The target is the catalytic domain of probable L,D-transpeptidase 3 from Mycobacterium tuberculosis.

Target sequence: VVGVASISQHTFTVSIDGVEEGPPPPLPAPHHRVHFGEDGVMPASMGRPEYPTPVGSYTVLSKERSVIMDSSSVGIPVDDPDGYRLSVDYAVRITSRGLYVHSAPWALPALGLENVSHGCISLSREDAEWYYNAVDIGDPVIVQ

Starting antibody Fv, numbered sequentially along each chain: VH: QITLKESGPTLVKPTQTLTLTCTFSGFSFNTIVLVLSWIRQPPGKALEWLASIDASDYKYYNPSLKSRLTVTKDTSKNQVVLTMTNMDPVDTATYYCARMIWSSSSYWGQGTLVTVSS VL: DIQMTQSPSSLSTSVGDRVTITCRASQDIFKYLAWYQQKPGKAPKLLIYDASSLQSGVASRFSGSGSGTDFTFTISSLQPEDVATYFCQQMDTVPFTFGQGTKLEIK

Predicted complex (target, then binder):
Amino acid sequence: VVGVASISQHTFTVSIDGVEEGPPPPLPAPHHRVHFGEDGVMPASMGRPEYPTPVGSYTVLSKERSVIMDSSSVGIPVDDPDGYRLSVDYAVRITSRGLYVHSAPWALPALGLENVSHGCISLSREDAEWYYNAVDIGDPVIVQ
Amino acid sequence: QITLKESGPTLVKPTQTLTLTCTFSGFSFNTIVLVLSWIRQPPGKALEWLASIDASDYKYYNPSLKSRLTVTKDTSKNQVVLTMTNMDPVDTATYYCARMIWSSSSYWGQGTLVTVSS
Amino acid sequence: DIQMTQSPSSLSTSVGDRVTITCRASQDIFKYLAWYQQKPGKAPKLLIYDASSLQSGVASRFSGSGSGTDFTFTISSLQPEDVATYFCQQMDTVPFTFGQGTKLEIK
Repeated sequence: VVGVASISQHTFTVSIDGVEEGPPPPLPAPHHRVHFGEDGVMPASMGRPEYPTPVGSYTVLSKERSVIMDSSSVGIPVDDPDGYRLSVDYAVRITSRGLYVHSAPWALPALGLENVSHGCISLSREDAEWYYNAVDIGDPVIVQ
Repeated sequence: QITLKESGPTLVKPTQTLTLTCTFSGFSFNTIVLVLSWIRQPPGKALEWLASIDASDYKYYNPSLKSRLTVTKDTSKNQVVLTMTNMDPVDTATYYCARMIWSSSSYWGQGTLVTVSS
Repeated sequence: DIQMTQSPSSLSTSVGDRVTITCRASQDIFKYLAWYQQKPGKAPKLLIYDASSLQSGVASRFSGSGSGTDFTFTISSLQPEDVATYFCQQMDTVPFTFGQGTKLEIK
């Protein structure tokens, strides 16, 4: 299973054995989808300019049904007034420092339209669950 | 210190438009995991979520009330504004502003009672 | 919309007793449930989030458990200041719906 994140297109594309695969054709969204009707193309949101998602080739390191993410990962103490702590679902880890492909229901309006995360690859809940169940440890993830 | 305060009219006539302002302080409104939300509570009844707005100006509305609601923000004034059209006596409630983090914690204002009667 | 059903709707018990309140969701919300305390004329106060995580500054006699559709809120030893209405809220899916509340009184 190969995942490809396109920062400029705001997509995450999945192929299995060289064939693009994915959940059923795009789910209804409150915003435009970049590749409506293409199998294996999911609307995504990567890191915003202040916290870019690094271009490169990665592999799936671990999978967690739920993981705690907090603001300390971007240098903001959790107890700071601007600090935050939340659970994220269907988390597929691709770097040892904590870069993930994961469900981000708070980013739903931005998926396929803009990059708003702190570096992670954000998907809808349905798309993240599908990828989480399809992918194995060691599978490639390419960020371009 | 995080604070939120609701302001606006306490009495509205049926069919009029309600405008409520939430003034907040003690945090930067600069991440999309954080929303400012409007919630109401009719006397003696359950709380009802109305609308939310995030730092990127994305807006979320209770689908049953979406045609009547508008939420906007003015970050230079630390304010979020709720507009609700065509008020009816059943809309009599205490209206709260809250800071919410998705799937997590919240901070609430003290609320403002809005009575809808002729 | 996800319907949240609380039980019981009211409860009268003695200081020192263990109090249990339940909340059921109409569909799976994983662990994304919050418990609030509301005293008359006051805004709700968050006690518990993510089903079992205690909010900072909240007394340790309050606890929560559950996952999926069935959730439990517990006061291990009731204190006089715990007289209030308690409700759950799901934070899984918009709209973030609330339970109808449980009024807690002391005999």

All structures and effects on binding described here come from a prediction model, and none has been measured.

## Mutant 1

Heavy Y58H and S103N are made on the starting design, the initial template. Heavy Y58 rests against target P109, A110 and E114 and hydrogen-bonds to E114, while heavy S103 only grazes target S87.

The pair is predicted to boost binding and becomes the template. Heavy H58 keeps the P109 contact and the E114 bond, and heavy N103 bonds to the S87 backbone. That added bond may help, though neither mutation is tested alone.

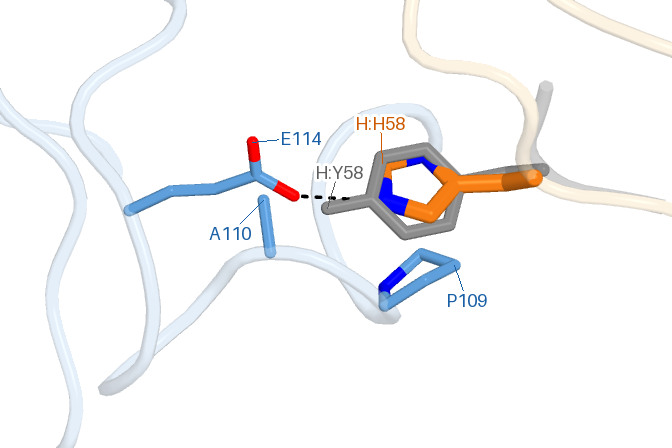
Heavy Y58H beside target P109, A110 and E114, with the old side chain gray, the new one orange and target residues blue. These views use one predicted model apiece and draw its polar contacts as dashes; the text goes by what most predictions agree on, which may be fewer bonds.

## Mutant 2

Heavy S56R is combined with light T93K and F96W. Heavy S56 and light T93 just reach target V116 and R125, respectively, and light F96 makes no lasting contact.

The calculation strongly favors this mutant, and all three mutations are carried forward. Heavy R56 forms a salt bridge with target E114 and lies against V116, using both its charged tip and its long stem. This probably drives the gain, since light W96 stays clear of the target and light K93 sits near the like-charged R125.

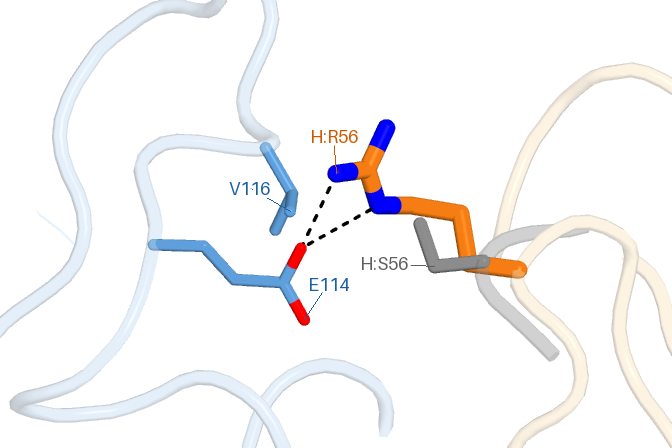
Heavy S56R with target E114 and V116.

## Mutant 3

Heavy H58Y and light K93T restore two starting residues. In the template, heavy H58 contacts target P109 and E114, and light K93 lies near target R125.

By the model, this mutant is less likely to bind, so the template stands. Heavy Y58 adds contact with target A110 and light T93 hydrogen-bonds to R125, although light Y49 loses its bond to target R85. These contacts do not readily explain the decline.

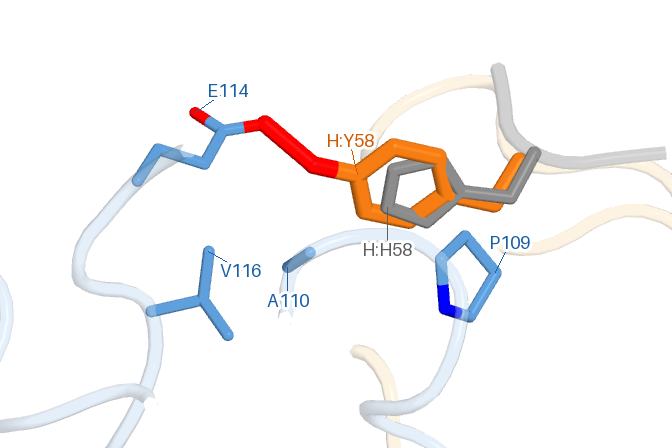
Heavy H58Y with target P109, A110, E114 and V116.

## Mutant 4

Heavy H58Y now accompanies heavy N103L and light Y32L. Heavy H58 hydrogen-bonds to target E114 and heavy N103 to the target S87 backbone; light Y32 covers target S87 and D89 and bonds to D89.

The combination is strongly disfavored and is dropped. No reliable complex is predicted, so new contacts cannot be assigned. Two leucines replacing hydrogen-bonding side chains may suit this polar strand poorly.

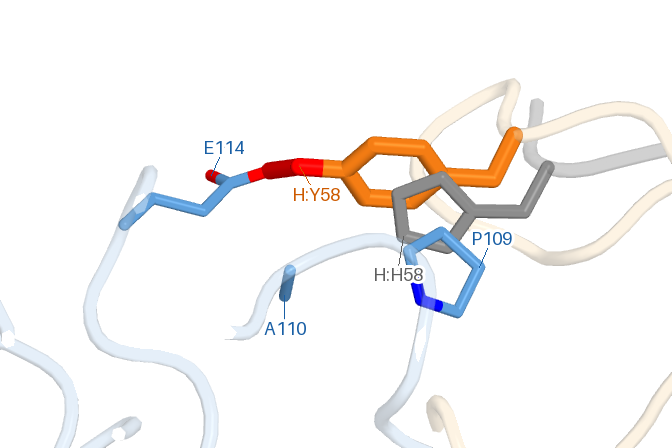
Heavy H58Y with target P109, A110 and E114.

## Mutant 5

The mutations are heavy S28K, Y60I and W102M. Heavy S28 hydrogen-bonds to target D82, heavy Y60 meets target P109 and bonds to the W106 backbone, and heavy W102 lies against target P105 and W106.

Predicted binding falls sharply, and the template is kept. The model cannot place the antibody with confidence, perhaps because two broad aromatic surfaces are removed from the target's helical patch.

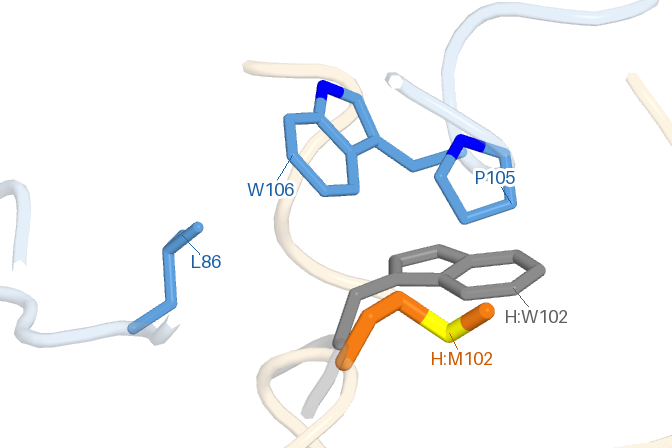
Heavy W102M with target L86, P105 and W106.

## Mutant 6

Heavy V33I and W102V alter two residues that touch target W106. Heavy V33 also meets target Y84 and L86, and heavy W102 meets target P105.

The calculation disfavors the pair, which is set aside. Heavy I33 loses L86, heavy V102 loses P105, and heavy Y60 and N103 lose their bonds to the target backbone. Valine is plausibly too small to replace tryptophan, though isoleucine may share the cost.

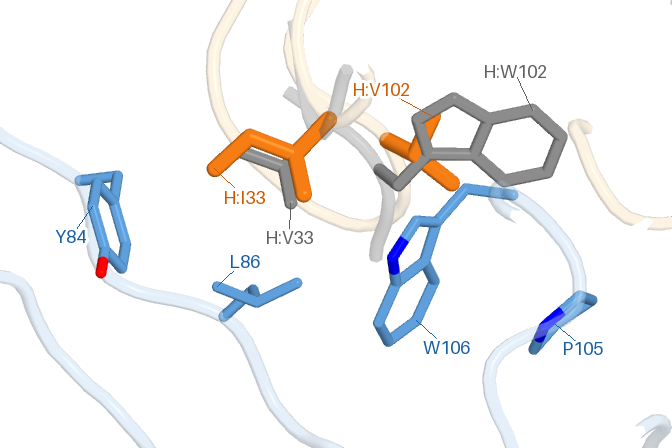
Heavy V33I and W102V with target Y84, L86, P105 and W106.

## Mutant 7

Heavy I32P, W102Y and N103S are introduced together. Heavy I32 nestles among target W106, A107 and V116, heavy W102 contacts target P105 and W106, and heavy N103 bonds to target S87.

This mutant is far less likely to bind, by the model, and is discarded. Its binding geometry is unresolved. Proline may distort its loop while the smaller aromatic ring weakens packing around target W106.

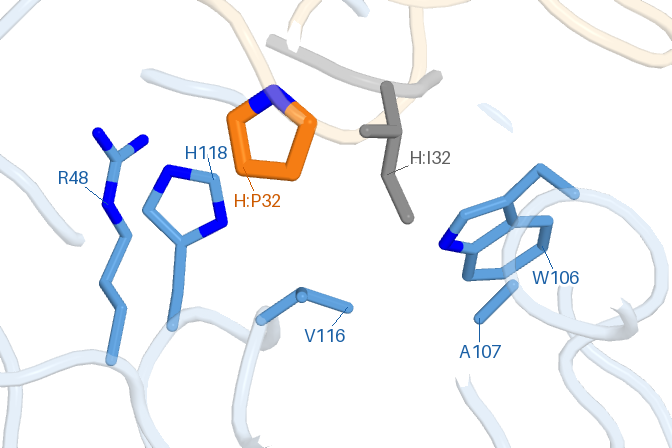
Heavy I32P with target R48, W106, A107, V116 and H118.

## Mutant 8

Heavy R56M changes the residue contacting target E114 and V116, and light Y32N changes the ring over target S87 and D89.

The mutations are predicted to diminish binding and are not retained. Methionine preserves the V116 contact without the salt bridge, and asparagine only brushes target D89 and R125. Either loss could matter, and a new salt bridge from light K93 to target E126 apparently does not compensate.

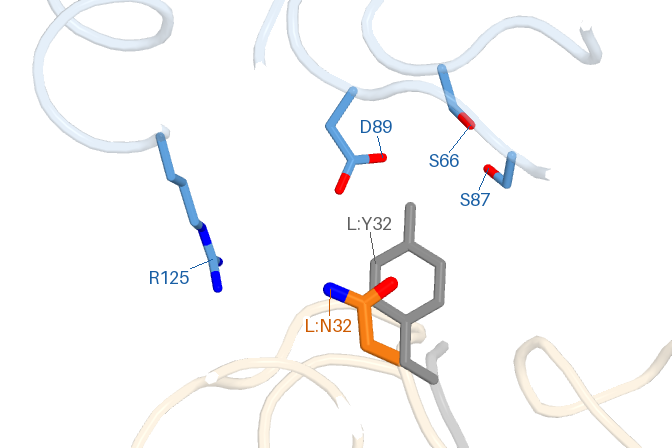
Light Y32N with target S66, S87, D89 and R125.

## Mutant 9

Heavy V33R is paired with light Y32E. The valine sits among target Y84, L86 and W106, and the tyrosine hydrogen-bonds to target D89.

The calculation heavily disfavors this mutant, leaving the template unchanged. No dependable structure emerges, but chemistry suggests two mismatches: arginine brings charge into a hydrophobic cluster, and glutamate faces the acidic D89.

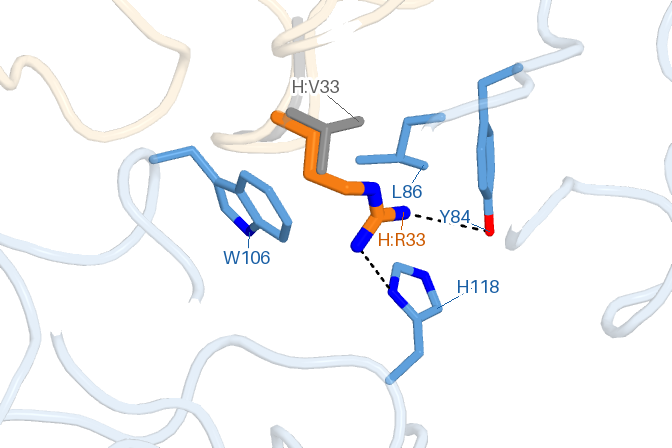
Heavy V33R with target Y84, L86, W106 and H118.

## Mutant 10

Heavy S28R replaces a serine hydrogen-bonded to target D82, and light F30Y modifies a ring resting on target R65 and S66.

A slight boost in binding is predicted, and this mutant becomes the template. Heavy R28 keeps the backbone bond to D82 and adds packing and a salt bridge, whereas light Y30 retains only R65. The charge pair is the likelier source of the small gain.

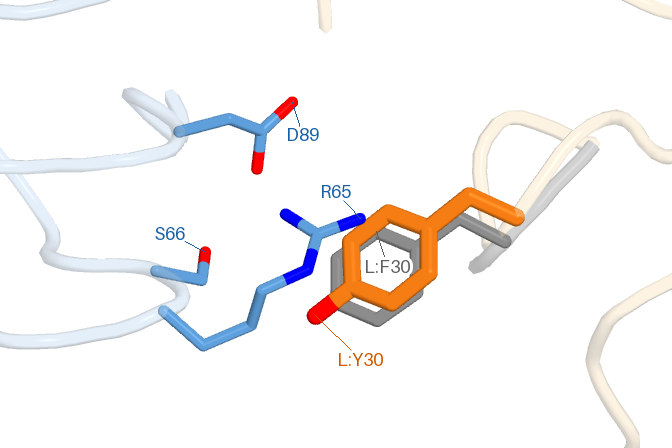
Light F30Y with target R65, S66 and D89.

## Mutant 11

Heavy I32V shortens a side chain touching target W106, A107 and V116, while light K31R replaces a lysine bonded to target S87.

The model finds this mutant less likely to bind, and it is not adopted. Light R31 bonds to both target S66 and S87, but heavy V32 reaches only V116. The lost hydrophobic packing seems to outweigh the extra polar contact.

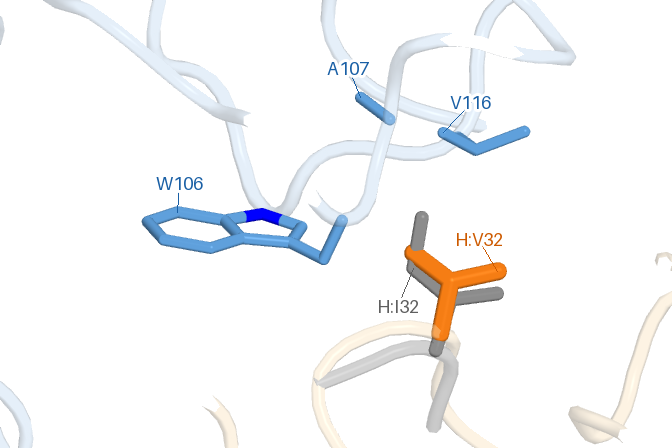
Heavy I32V with target W106, A107 and V116.

## Mutant 12

Heavy R56K is made with light K31Q. Heavy R56 pairs with target E114 and leans on V116; light K31 bonds to target S87.

Binding is predicted to diminish, so the template remains. Heavy K56 keeps the salt bridge but loses V116, and light Q31 keeps its bond, although light Y32 loses its S87 packing. Positive charge alone may therefore be insufficient at heavy position 56.

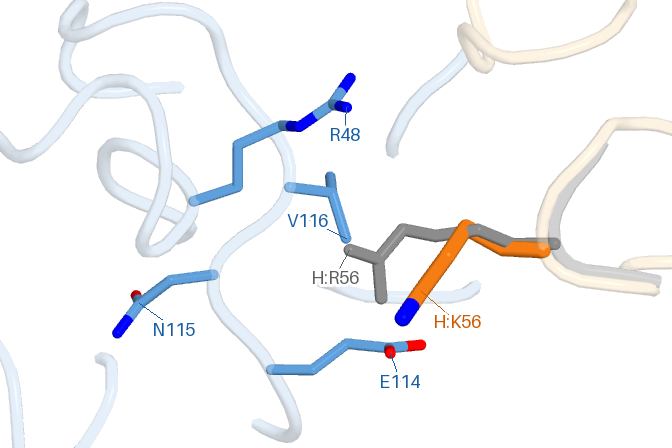
Heavy R56K with target R48, E114, N115 and V116.

## Mutant 13

Heavy N103G and light K31S replace two residues that hydrogen-bond to target S87.

Predicted binding is essentially unchanged, and the template is retained. Both bonds disappear, while light Y32 gains one to the S87 backbone and light Y30 reaches target Y90 and R125. The original bonds appear dispensable, or at least replaceable by neighboring contacts.

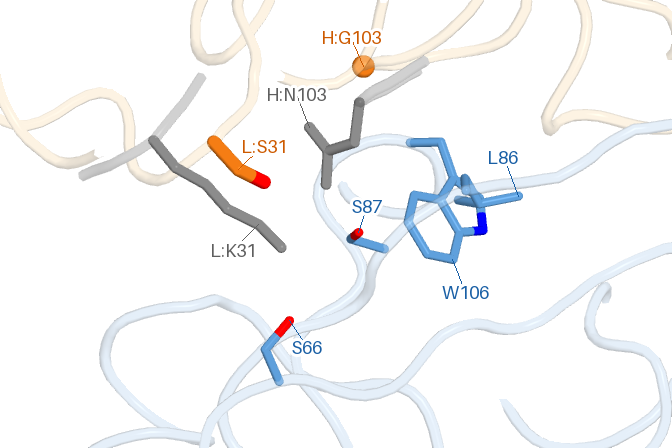
Heavy N103G and light K31S with target S66, L86, S87 and W106.

## Mutant 14

Heavy G26F is combined with light K31S. The glycine scarcely reaches target P81, and the lysine bonds to target S87.

The calculation shows no clear preference, so the template stays. Heavy F26 still only skims P81, suggesting a peripheral position. Light S31 makes no persistent contact, again implying that the lysine's bond is not essential.

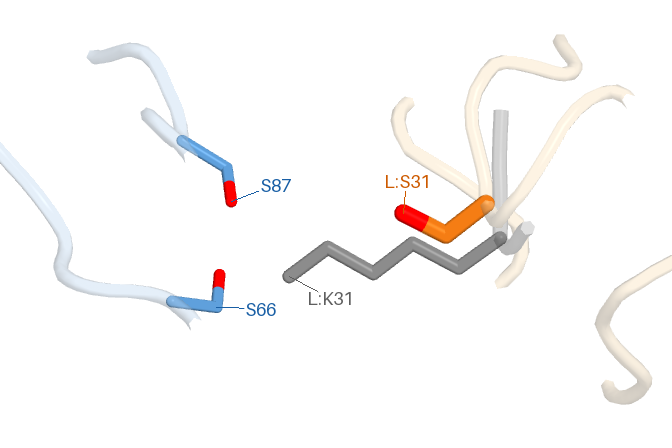
Light K31S with target S66 and S87.

## Mutant 15

Heavy V33Y enlarges the residue among target Y84, L86 and W106. Heavy S104L replaces a serine that touches L86 and bonds to the target R85 backbone.

By the model, this mutant is about as likely to bind as the template, which is kept. Heavy Y33 retains the valine's contacts, reaches target M69 and hydrogen-bonds to target H118, while heavy L104 disengages. Gains at one position may offset losses at the other.

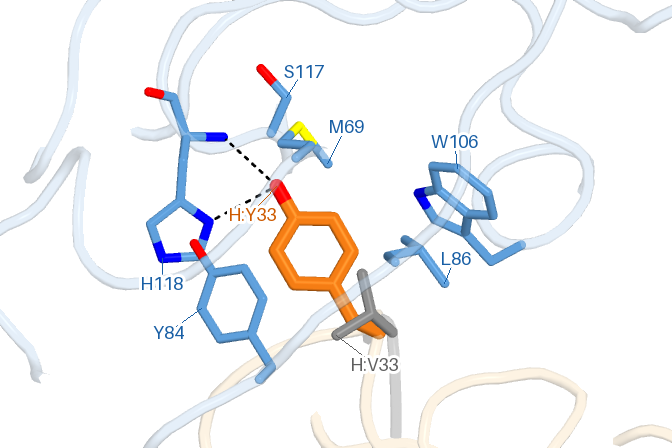
Heavy V33Y with target M69, Y84, L86, W106 and H118.

## The final design

Mutant 10 is the best overall and is far more likely to bind than the starting design, by the model, although its interface is predicted with only moderate confidence. It carries heavy S28R, S56R, Y58H and S103N, and light F30Y, T93K and F96W.

Final sequence: VH: QITLKESGPTLVKPTQTLTLTCTFSGFRFNTIVLVLSWIRQPPGKALEWLASIDARDHKYYNPSLKSRLTVTKDTSKNQVVLTMTNMDPVDTATYYCARMIWNSSSYWGQGTLVTVSS VL: DIQMTQSPSSLSTSVGDRVTITCRASQDIYKYLAWYQQKPGKAPKLLIYDASSLQSGVASRFSGSGSGTDFTFTISSLQPEDVATYFCQQMDKVPWTFGQGTKLEIK

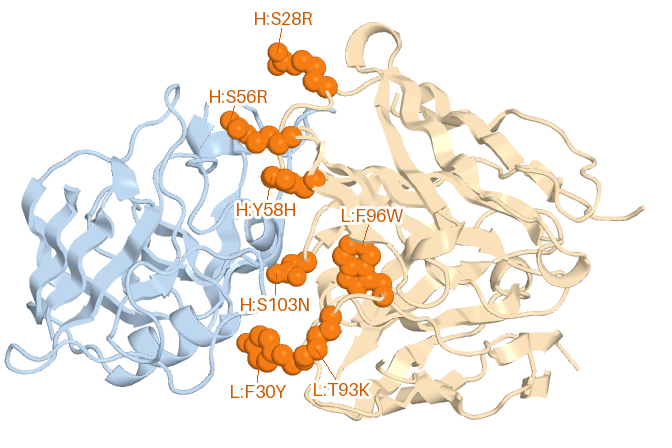
The final complex, with the target pale blue, the binder pale orange and side chains that differ from the start as orange spheres.

Because the mutations come in groups, preferences at single positions remain inferences. The predictions favor a hydrophobic center around target W106, with isoleucine at heavy 32, tryptophan at heavy 102 and an uncharged residue at heavy 33, where valine serves and tyrosine also appears to fit. Around it, they favor arginine at heavy 56 to engage both target E114 and V116, tyrosine at light 32 against target S87 and D89, and, more weakly, arginine at heavy 28 beside target D82. Heavy H58 and Y60 supply rings against target P109.

Heavy 26, heavy 103 and light 31 appear more permissive. The changes to avoid, by these predictions, are smaller side chains at heavy 32 or 102, charge at heavy 33, loss of either charge or packing at heavy 56, and nonaromatic replacements at light 32.